Variants of a helical minibinder against muconolactone delta-isomerase

The starting design was a 78-residue minibinder that laid two helices against its target, muconolactone delta-isomerase from Actinomycetes. Every complex described here was modeled, and every binding outcome was a prediction rather than a measurement.

Target sequence: MEFLVTMTTHVPDGTPPDTVDDVRAREAAHSRELAEQGHLLRLWRPPLQPGEWRTLGLFAATDAEELERVLASMPLRIWRIDEVTPLSPHPNDPAGHSK

Starting binder sequence: SIAALKQEIQILDDTMTAISQIVNKLHRELMRLKNSGNAGKYAGEMKELRSMIATDIKKLQVLARQVHKVRKALKAAQ

The two are predicted to dock like this:
Amino acid sequence: MEFLVTMTTHVPDGTPPDTVDDVRAREAAHSRELAEQGHLLRLWRPPLQPGEWRTLGLFAATDAEELERVLASMPLRIWRIDEVTPLSPHPNDPAGHSK
Amino acid sequence: SIAALKQEIQILDDTMTAISQIVNKLHRELMRLKNSGNAGKYAGEMKELRSMIATDIKKLQVLARQVHKVRKALKAAQ
């Protein structure tokens, strides 16, 4: 089952840059692990206002409970609010025609 | 000691993880009420949810600064 996740990040004011860099580095490494596991399929940047930090992700999980565990495992979760949209196949999806 | 610093980091990380889960659960409930078509009916509950989220985000700020200080101390001790 696939999910579109809007991941909105708010780093608290006064957080040292080294702390932010450490979390970003761990997040990048963890994202590669999730991709290898088949949980993280795609990442995109949406249009953003100055100062905004938001990422859209396409995730795969058995159900919403597993997806929540996957999202909770991500280092950036400590500063992030995630909005989940469960997805169903669309009959006109070009990727669906290749199957 | 190095062991004490590592234990402190683990406790802080676990605490931050637990609070972030609570924040995300509260936010999902807030969005559920907001999108219910009866947001006016739930105005008081929504106000309380926003207050709880704001409080927990402030707790995460304090913990983030503390874990950073302990990680620096650990790095200096190694």
């Amino acid at each position: 089952m696939e999910f579109l996740v809007t991941m909105t990040t708010h780093v608290p004011d006064g957080t040292p840059p080294d702390t932010v860099d450490d979390v970003r580095a761990r997040e990048a490494a963890h994202s590669r692990e999730l991709a290898e596991q088949g949980h993280l399929l795609r990442l995109w940047r949406p249009p953003l206002q100055p100062g905004e930090w938001r990422t859209l992700g396409l995730f795969a999980a058995t159900d919403a409970e597993e997806l929540e565990r996957v999202l909770a495992s991500m280092p950036l979760r400590i500063w992030r609010i995630d909005e989940v949209t469960p997805l169903s196949p669309h009959p006109n999806d070009p990727a669906g025609h290749s199957k | 000691s190095i062991a004490a610093l590592k234990q402190e980091i683990q406790i802080l990380d676990d605490t931050m993880t637990a609070i972030s889960q609570i924040v995300n659960k509260l936010h999902r409930e807030l969005m559920r009420l907001k999108n219910s078509g009866n947001a006016g009916k739930y105005a008081g509950e929504m106000k309380e949810l926003r207050s709880m989220i704001a409080t927990d985000i402030k707790k995460l700020q304090v913990l983030a600064r503390q874990v950073h200080k302990v990680r620096k101390a650990l790095k200096a001790a190694q």

On the binder's first helix, M16, S20, Q21 and H27 rested against target I78, R77, A72 and I81, respectively. Binder N24 hydrogen-bonded to the backbone of target strand residues R80 and D82, and binder R28 paired with target E68. The second helix placed L60 on target I78, Q61 on target P12, H68 on target D18 and T19, and R71 near target R26. Each variant was built from and compared with the best design so far, the incumbent.

1. M16V+R28E changed a methionine lying on target I78 and an arginine that formed a salt bridge with target E68, close to target R77. The variant was predicted to bind more weakly. It had no reliable placement, so its contacts could not be read. Turning the salt bridge into a repulsion may have hurt, though the substitutions were not separated.

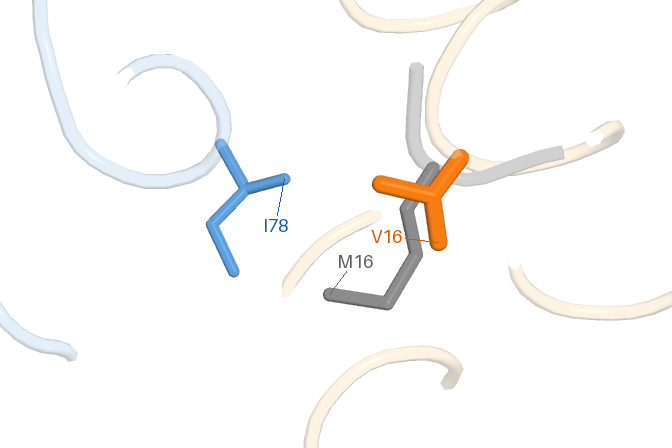
M16V is overlaid on the earlier pose, with the old side chain in gray, the new one in orange and target I78 in blue. Each close-up shows one of several predicted models, with close polar atoms joined by dashes; the description keeps to bonds found in a majority of the models.

2. V23D+A64H replaced a valine that grazed target I81 and an alanine that grazed target T19 and W79. Predicted binding weakened, and the complex was uncertain. A charge beside a hydrophobic side chain, or a ring in a small space, could have been responsible.

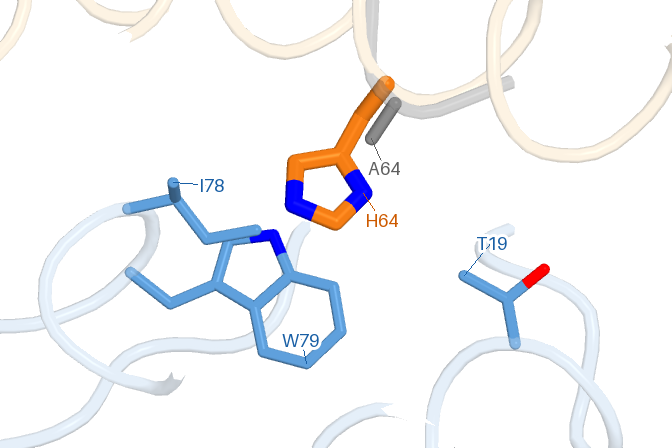
A64H is superimposed on the earlier pose near target T19, I78 and W79.

3. S20N+R28D altered the serine against target R77 and the arginine paired with target E68. This pair was also predicted to bind more weakly. With no dependable pose, crowding at binder position 20 and loss of the salt bridge both remained possible causes.

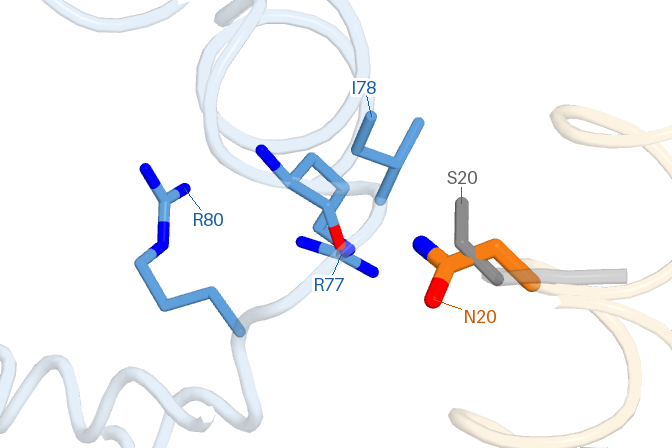
S20N is placed on the earlier pose beside target R77, I78 and R80.

4. S20Y changed only the serine that lay against target R77. The tyrosine variant was predicted to bind more weakly. Its placement was unresolved, but the result suggested that this position had little room for an aromatic ring.

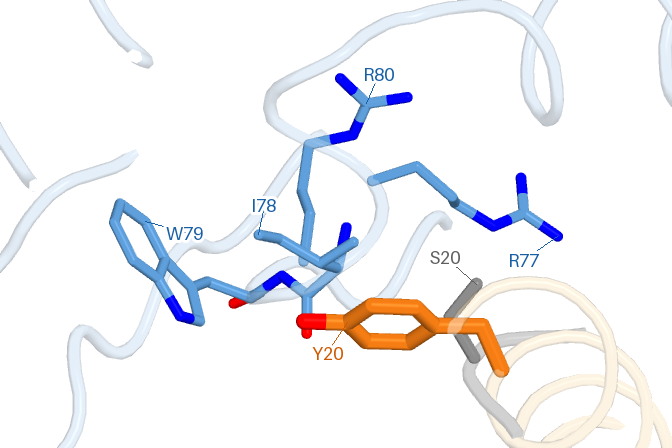
S20Y is overlaid on the earlier pose with target R77, I78, W79 and R80.

5. S20Q+I22A again replaced the serine at target R77, along with an isoleucine that had no consistent target partner. Binding was predicted to be weaker, leaving the starting design as the incumbent. No clear pose emerged. Glutamine may also have been too large at position 20, although its effect was not isolated.

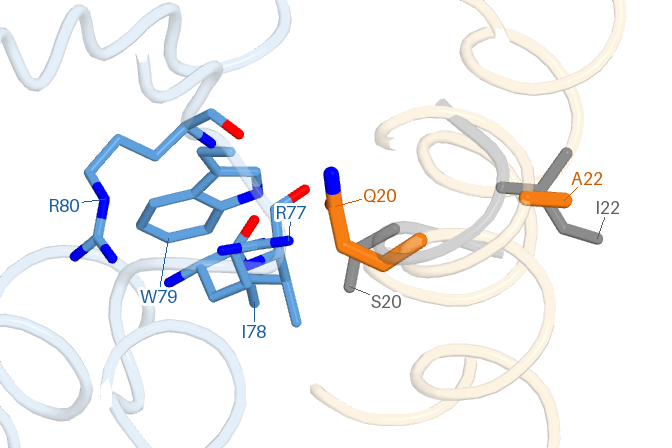
S20Q+I22A is set on the earlier pose alongside target R77, I78, W79 and R80.

6. Q21T+Q61F exchanged two glutamines, the first against target A72 and the second against target P12. The variant was predicted to bind more tightly and became the incumbent. Binder T21 only brushed target E68, A72 and R77, while F61 covered target P12 and G14, and binder N24 gained packing against target I81. An aromatic face plausibly suited the proline and glycine of this loop, though either substitution could have contributed.

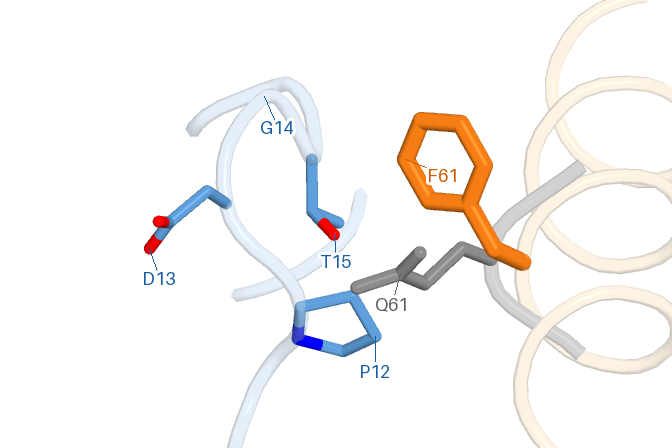
Q61F is shown with target P12, D13, G14 and T15.

7. F61V+H68N replaced the phenylalanine on target P12 and G14 and the histidine on target D18 and T19. The prediction was for far weaker binding, and the incumbent stayed. The variant could not be placed reliably. Removing both rings probably left the second helix with too little surface against the target.

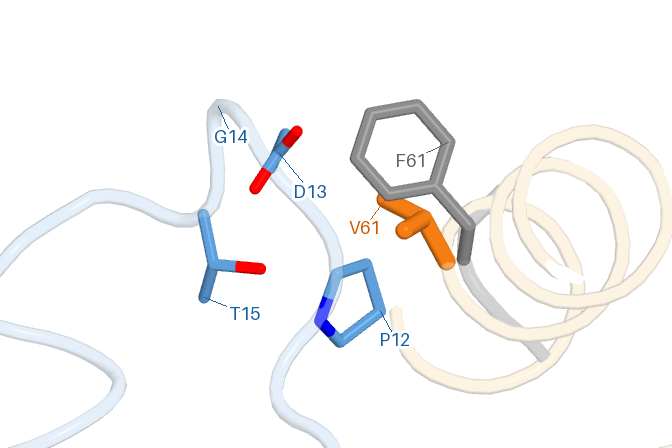
F61V appears beside target P12, D13, G14 and T15.

8. I57R changed a second-helix isoleucine that made no lasting contact with the target. It was predicted to bind more tightly and was carried forward. The arginine lightly touched target I81, and binder T17 settled against target A72. A small shift in seating, or a polar residue better suited to an exposed position, may have helped; the arginine's own contact explained little.

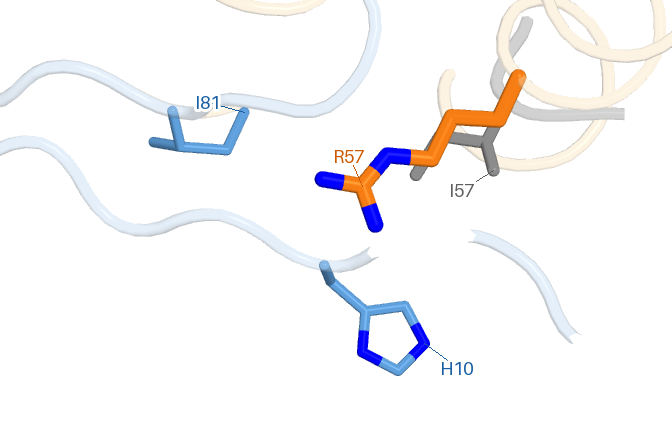
I57R is drawn with target H10 and I81.

9. M16V+V67N altered the methionine on target I78 and a valine with no regular target partner. Predicted binding tightened, making this the new incumbent. Binder V16 kept the packing on target I78, and N67 just reached target R26. An amide could suit that arginine better than a hydrocarbon, but the credit could not be divided. M16V had also appeared in variant 1, a reminder that a pair's outcome need not describe each member.

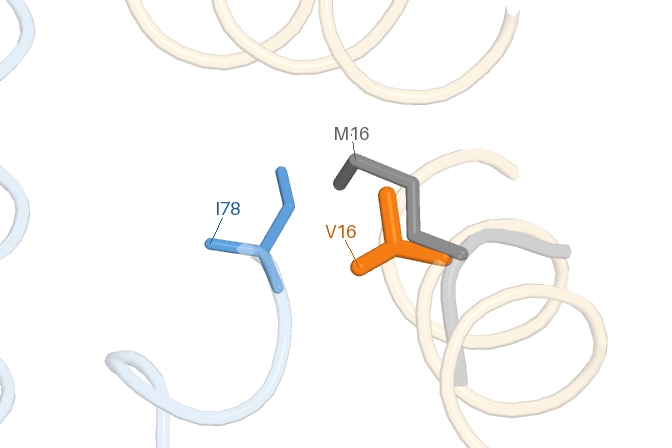
M16V is shown next to target I78.

10. A64L enlarged an alanine in light contact with target T19, I78 and W79. This variant was predicted to bind far more weakly and was dropped. Leucine packed against those same residues, but binder F61 lost its packing on target P12. The extra bulk probably wedged the helix away from the loop, so that closer contact in one place came at a cost elsewhere.

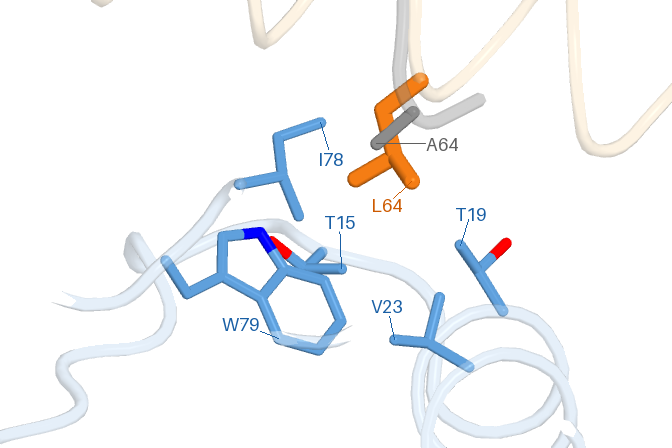
A64L sits among target T15, T19, V23, I78 and W79.

11. H68F replaced the histidine that now lay against target D18, T19 and D22. Predicted binding was essentially unchanged, and the incumbent kept its histidine. Phenylalanine met the same target residues, suggesting that either flat ring could cover this stretch of helix.

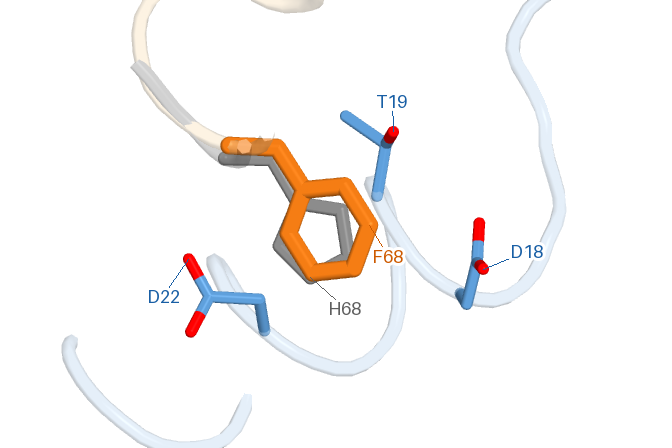
H68F is shown against target D18, T19 and D22.

12. T17I+L60Q changed a threonine that by now only skimmed target A72 and a leucine resting on target I78. Far weaker binding was predicted, and neither was kept. Binder I17 packed against target A72, Q60 stayed on target I78, and binder H68 gained a hydrogen bond to target T19. The added contacts did not explain the loss. A polar amide may have been a poor substitute for leucine against hydrophobic target I78, or the larger residue at binder position 17 may have disturbed the fit.

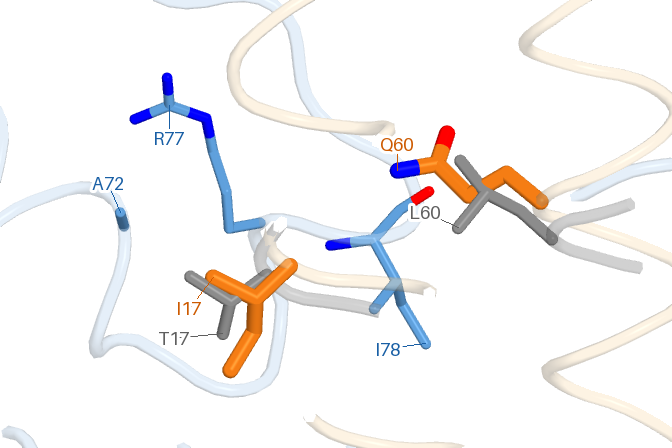
T17I+L60Q is drawn with target A72, R77 and I78.

13. R71Q neutralized an arginine that lay against target R26 despite their shared positive charge. The variant was predicted to bind far more weakly, so arginine remained. Glutamine made only glancing contact with target R26. Arginines can stack their flat guanidinium groups, and the longer side chain's packing apparently outweighed any repulsion.

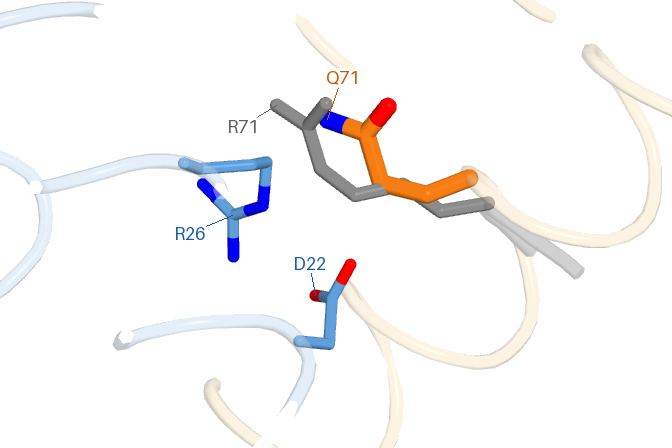
R71Q appears with target D22 and R26.

14. S20E+H68R replaced the serine on target R77 and the histidine on target D18, T19 and D22. The pair was predicted to bind far more weakly and gave no trustworthy pose. Each new charge was opposite to that of its target neighbors, so size and shape may have mattered more than charge. Glutamate also joined the other larger residues at position 20 in appearing only in variants with weaker predicted binding.

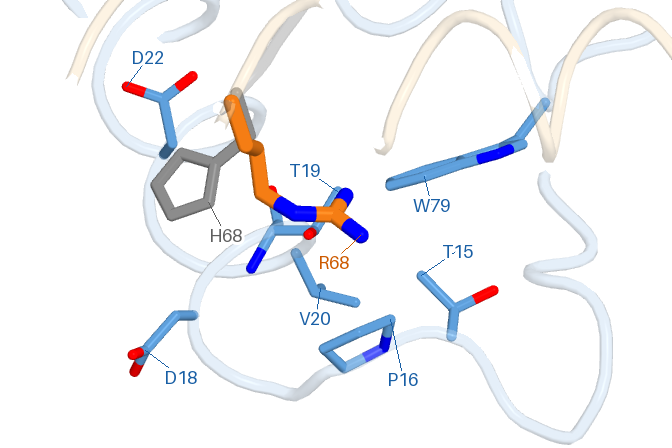
H68R is overlaid on the earlier pose near target residues including D18, T19 and D22.

15. F61Q restored the original glutamine in place of the phenylalanine spanning target P12, G14 and T15. Predicted binding fell sharply, and phenylalanine was retained. Although the new contacts were unresolved, this single reversal isolated the importance of F61 and supported the idea that the target loop favored a broad hydrophobic face.

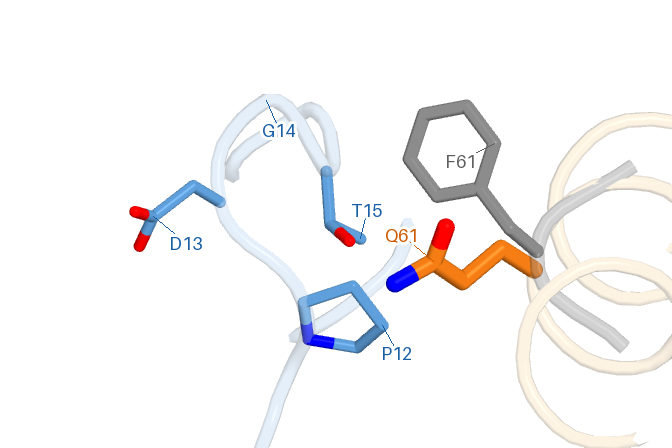
F61Q is shown beside target P12, D13, G14 and T15.

16. V16I+A64K enlarged the valine on target I78 and the alanine that brushed target T19, I78 and W79. This variant was predicted to bind far more weakly than the incumbent. Its position on the target was uncertain. Given the result for A64L, crowding by lysine seemed a likely cause, though V16I could have contributed.

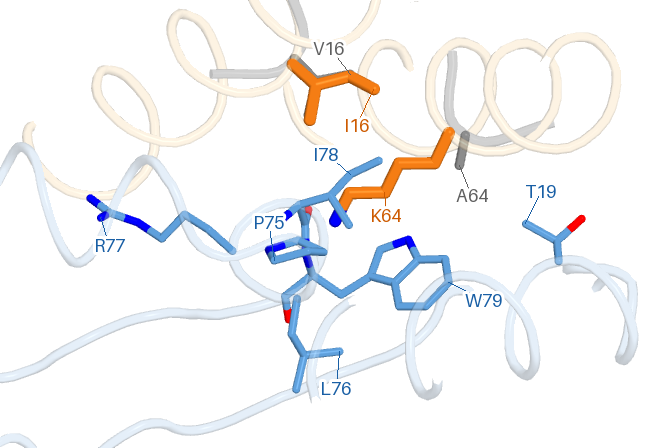
V16I+A64K is superimposed on the earlier pose near target residues including T19, I78 and W79.

17. I22A+H68F changed an isoleucine without a stable target contact and the histidine against target D18, T19 and D22. The combination was predicted to bind more tightly and took over as the incumbent. Binder A22 likewise lacked a steady partner, and F68 kept the histidine's neighbors. Because H68F alone had made no clear difference, the gain appeared to need I22A, by itself or in combination. The contacts did not reveal why.

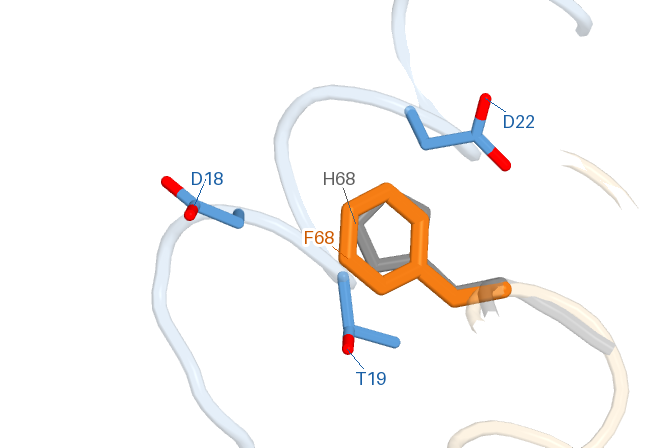
H68F is drawn beside target D18, T19 and D22.

18. V16M+R57Q replaced the valine on target I78 and the arginine grazing target I81. The variant was predicted to bind about as tightly as the incumbent, which stayed. Methionine still packed against target I78, while glutamine had no persistent contact. Both positions seemed to allow some latitude, although opposing effects could have canceled.

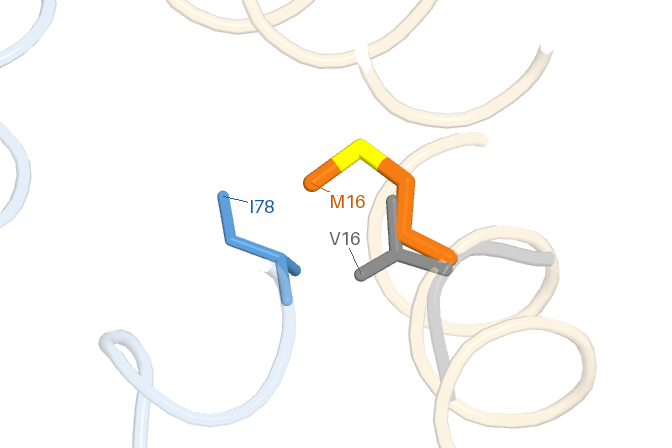
V16M appears next to target I78.

The best design overall was variant 17, which was predicted to bind far more tightly than the start and had a confidently modeled interface. It carried M16V+Q21T+I22A+I57R+Q61F+V67N+H68F.

Final binder sequence: SIAALKQEIQILDDTVTAISTAVNKLHRELMRLKNSGNAGKYAGEMKELRSMIATDRKKLFVLARQNFKVRKALKAAQ

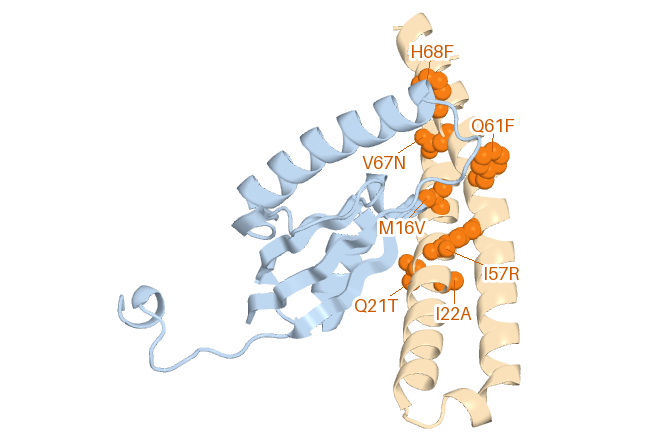
The whole final complex shows the target in pale blue and the binder in pale orange, with side chains that differ from the start as orange spheres.

Taken together, the predictions favored a binder that met target I78 with hydrophobic side chains: valine or methionine at position 16 and leucine at 60. Nearby, they favored a small serine at 20 against target R77. Binder N24 hydrogen-bonded to the backbone of target R80 and D82, and binder H27 lay on target I81, though neither was varied. Binder R28 also remained, but without its initial salt bridge.

Along the second helix, the clearest preferences were phenylalanine at 61 over target P12, G14 and T15, a small alanine at 64 against target W79, and arginine at 71 against target R26. Either histidine or phenylalanine served at 68, over target D18, T19 and D22. In the final model, binder N67 hydrogen-bonded to target R26 and binder R65 rested on target P16. Away from the main contacts, arginine was favored over isoleucine at 57, as was alanine at 22 when F68 was present.

The predictions argued against added bulk at binder positions 20 and 64, and against glutamine at 61 or 71. With less certainty, since these came only in pairs, they also disfavored acidic residues at 23 or 28, a polar residue at 60, and loss of the ring at 68.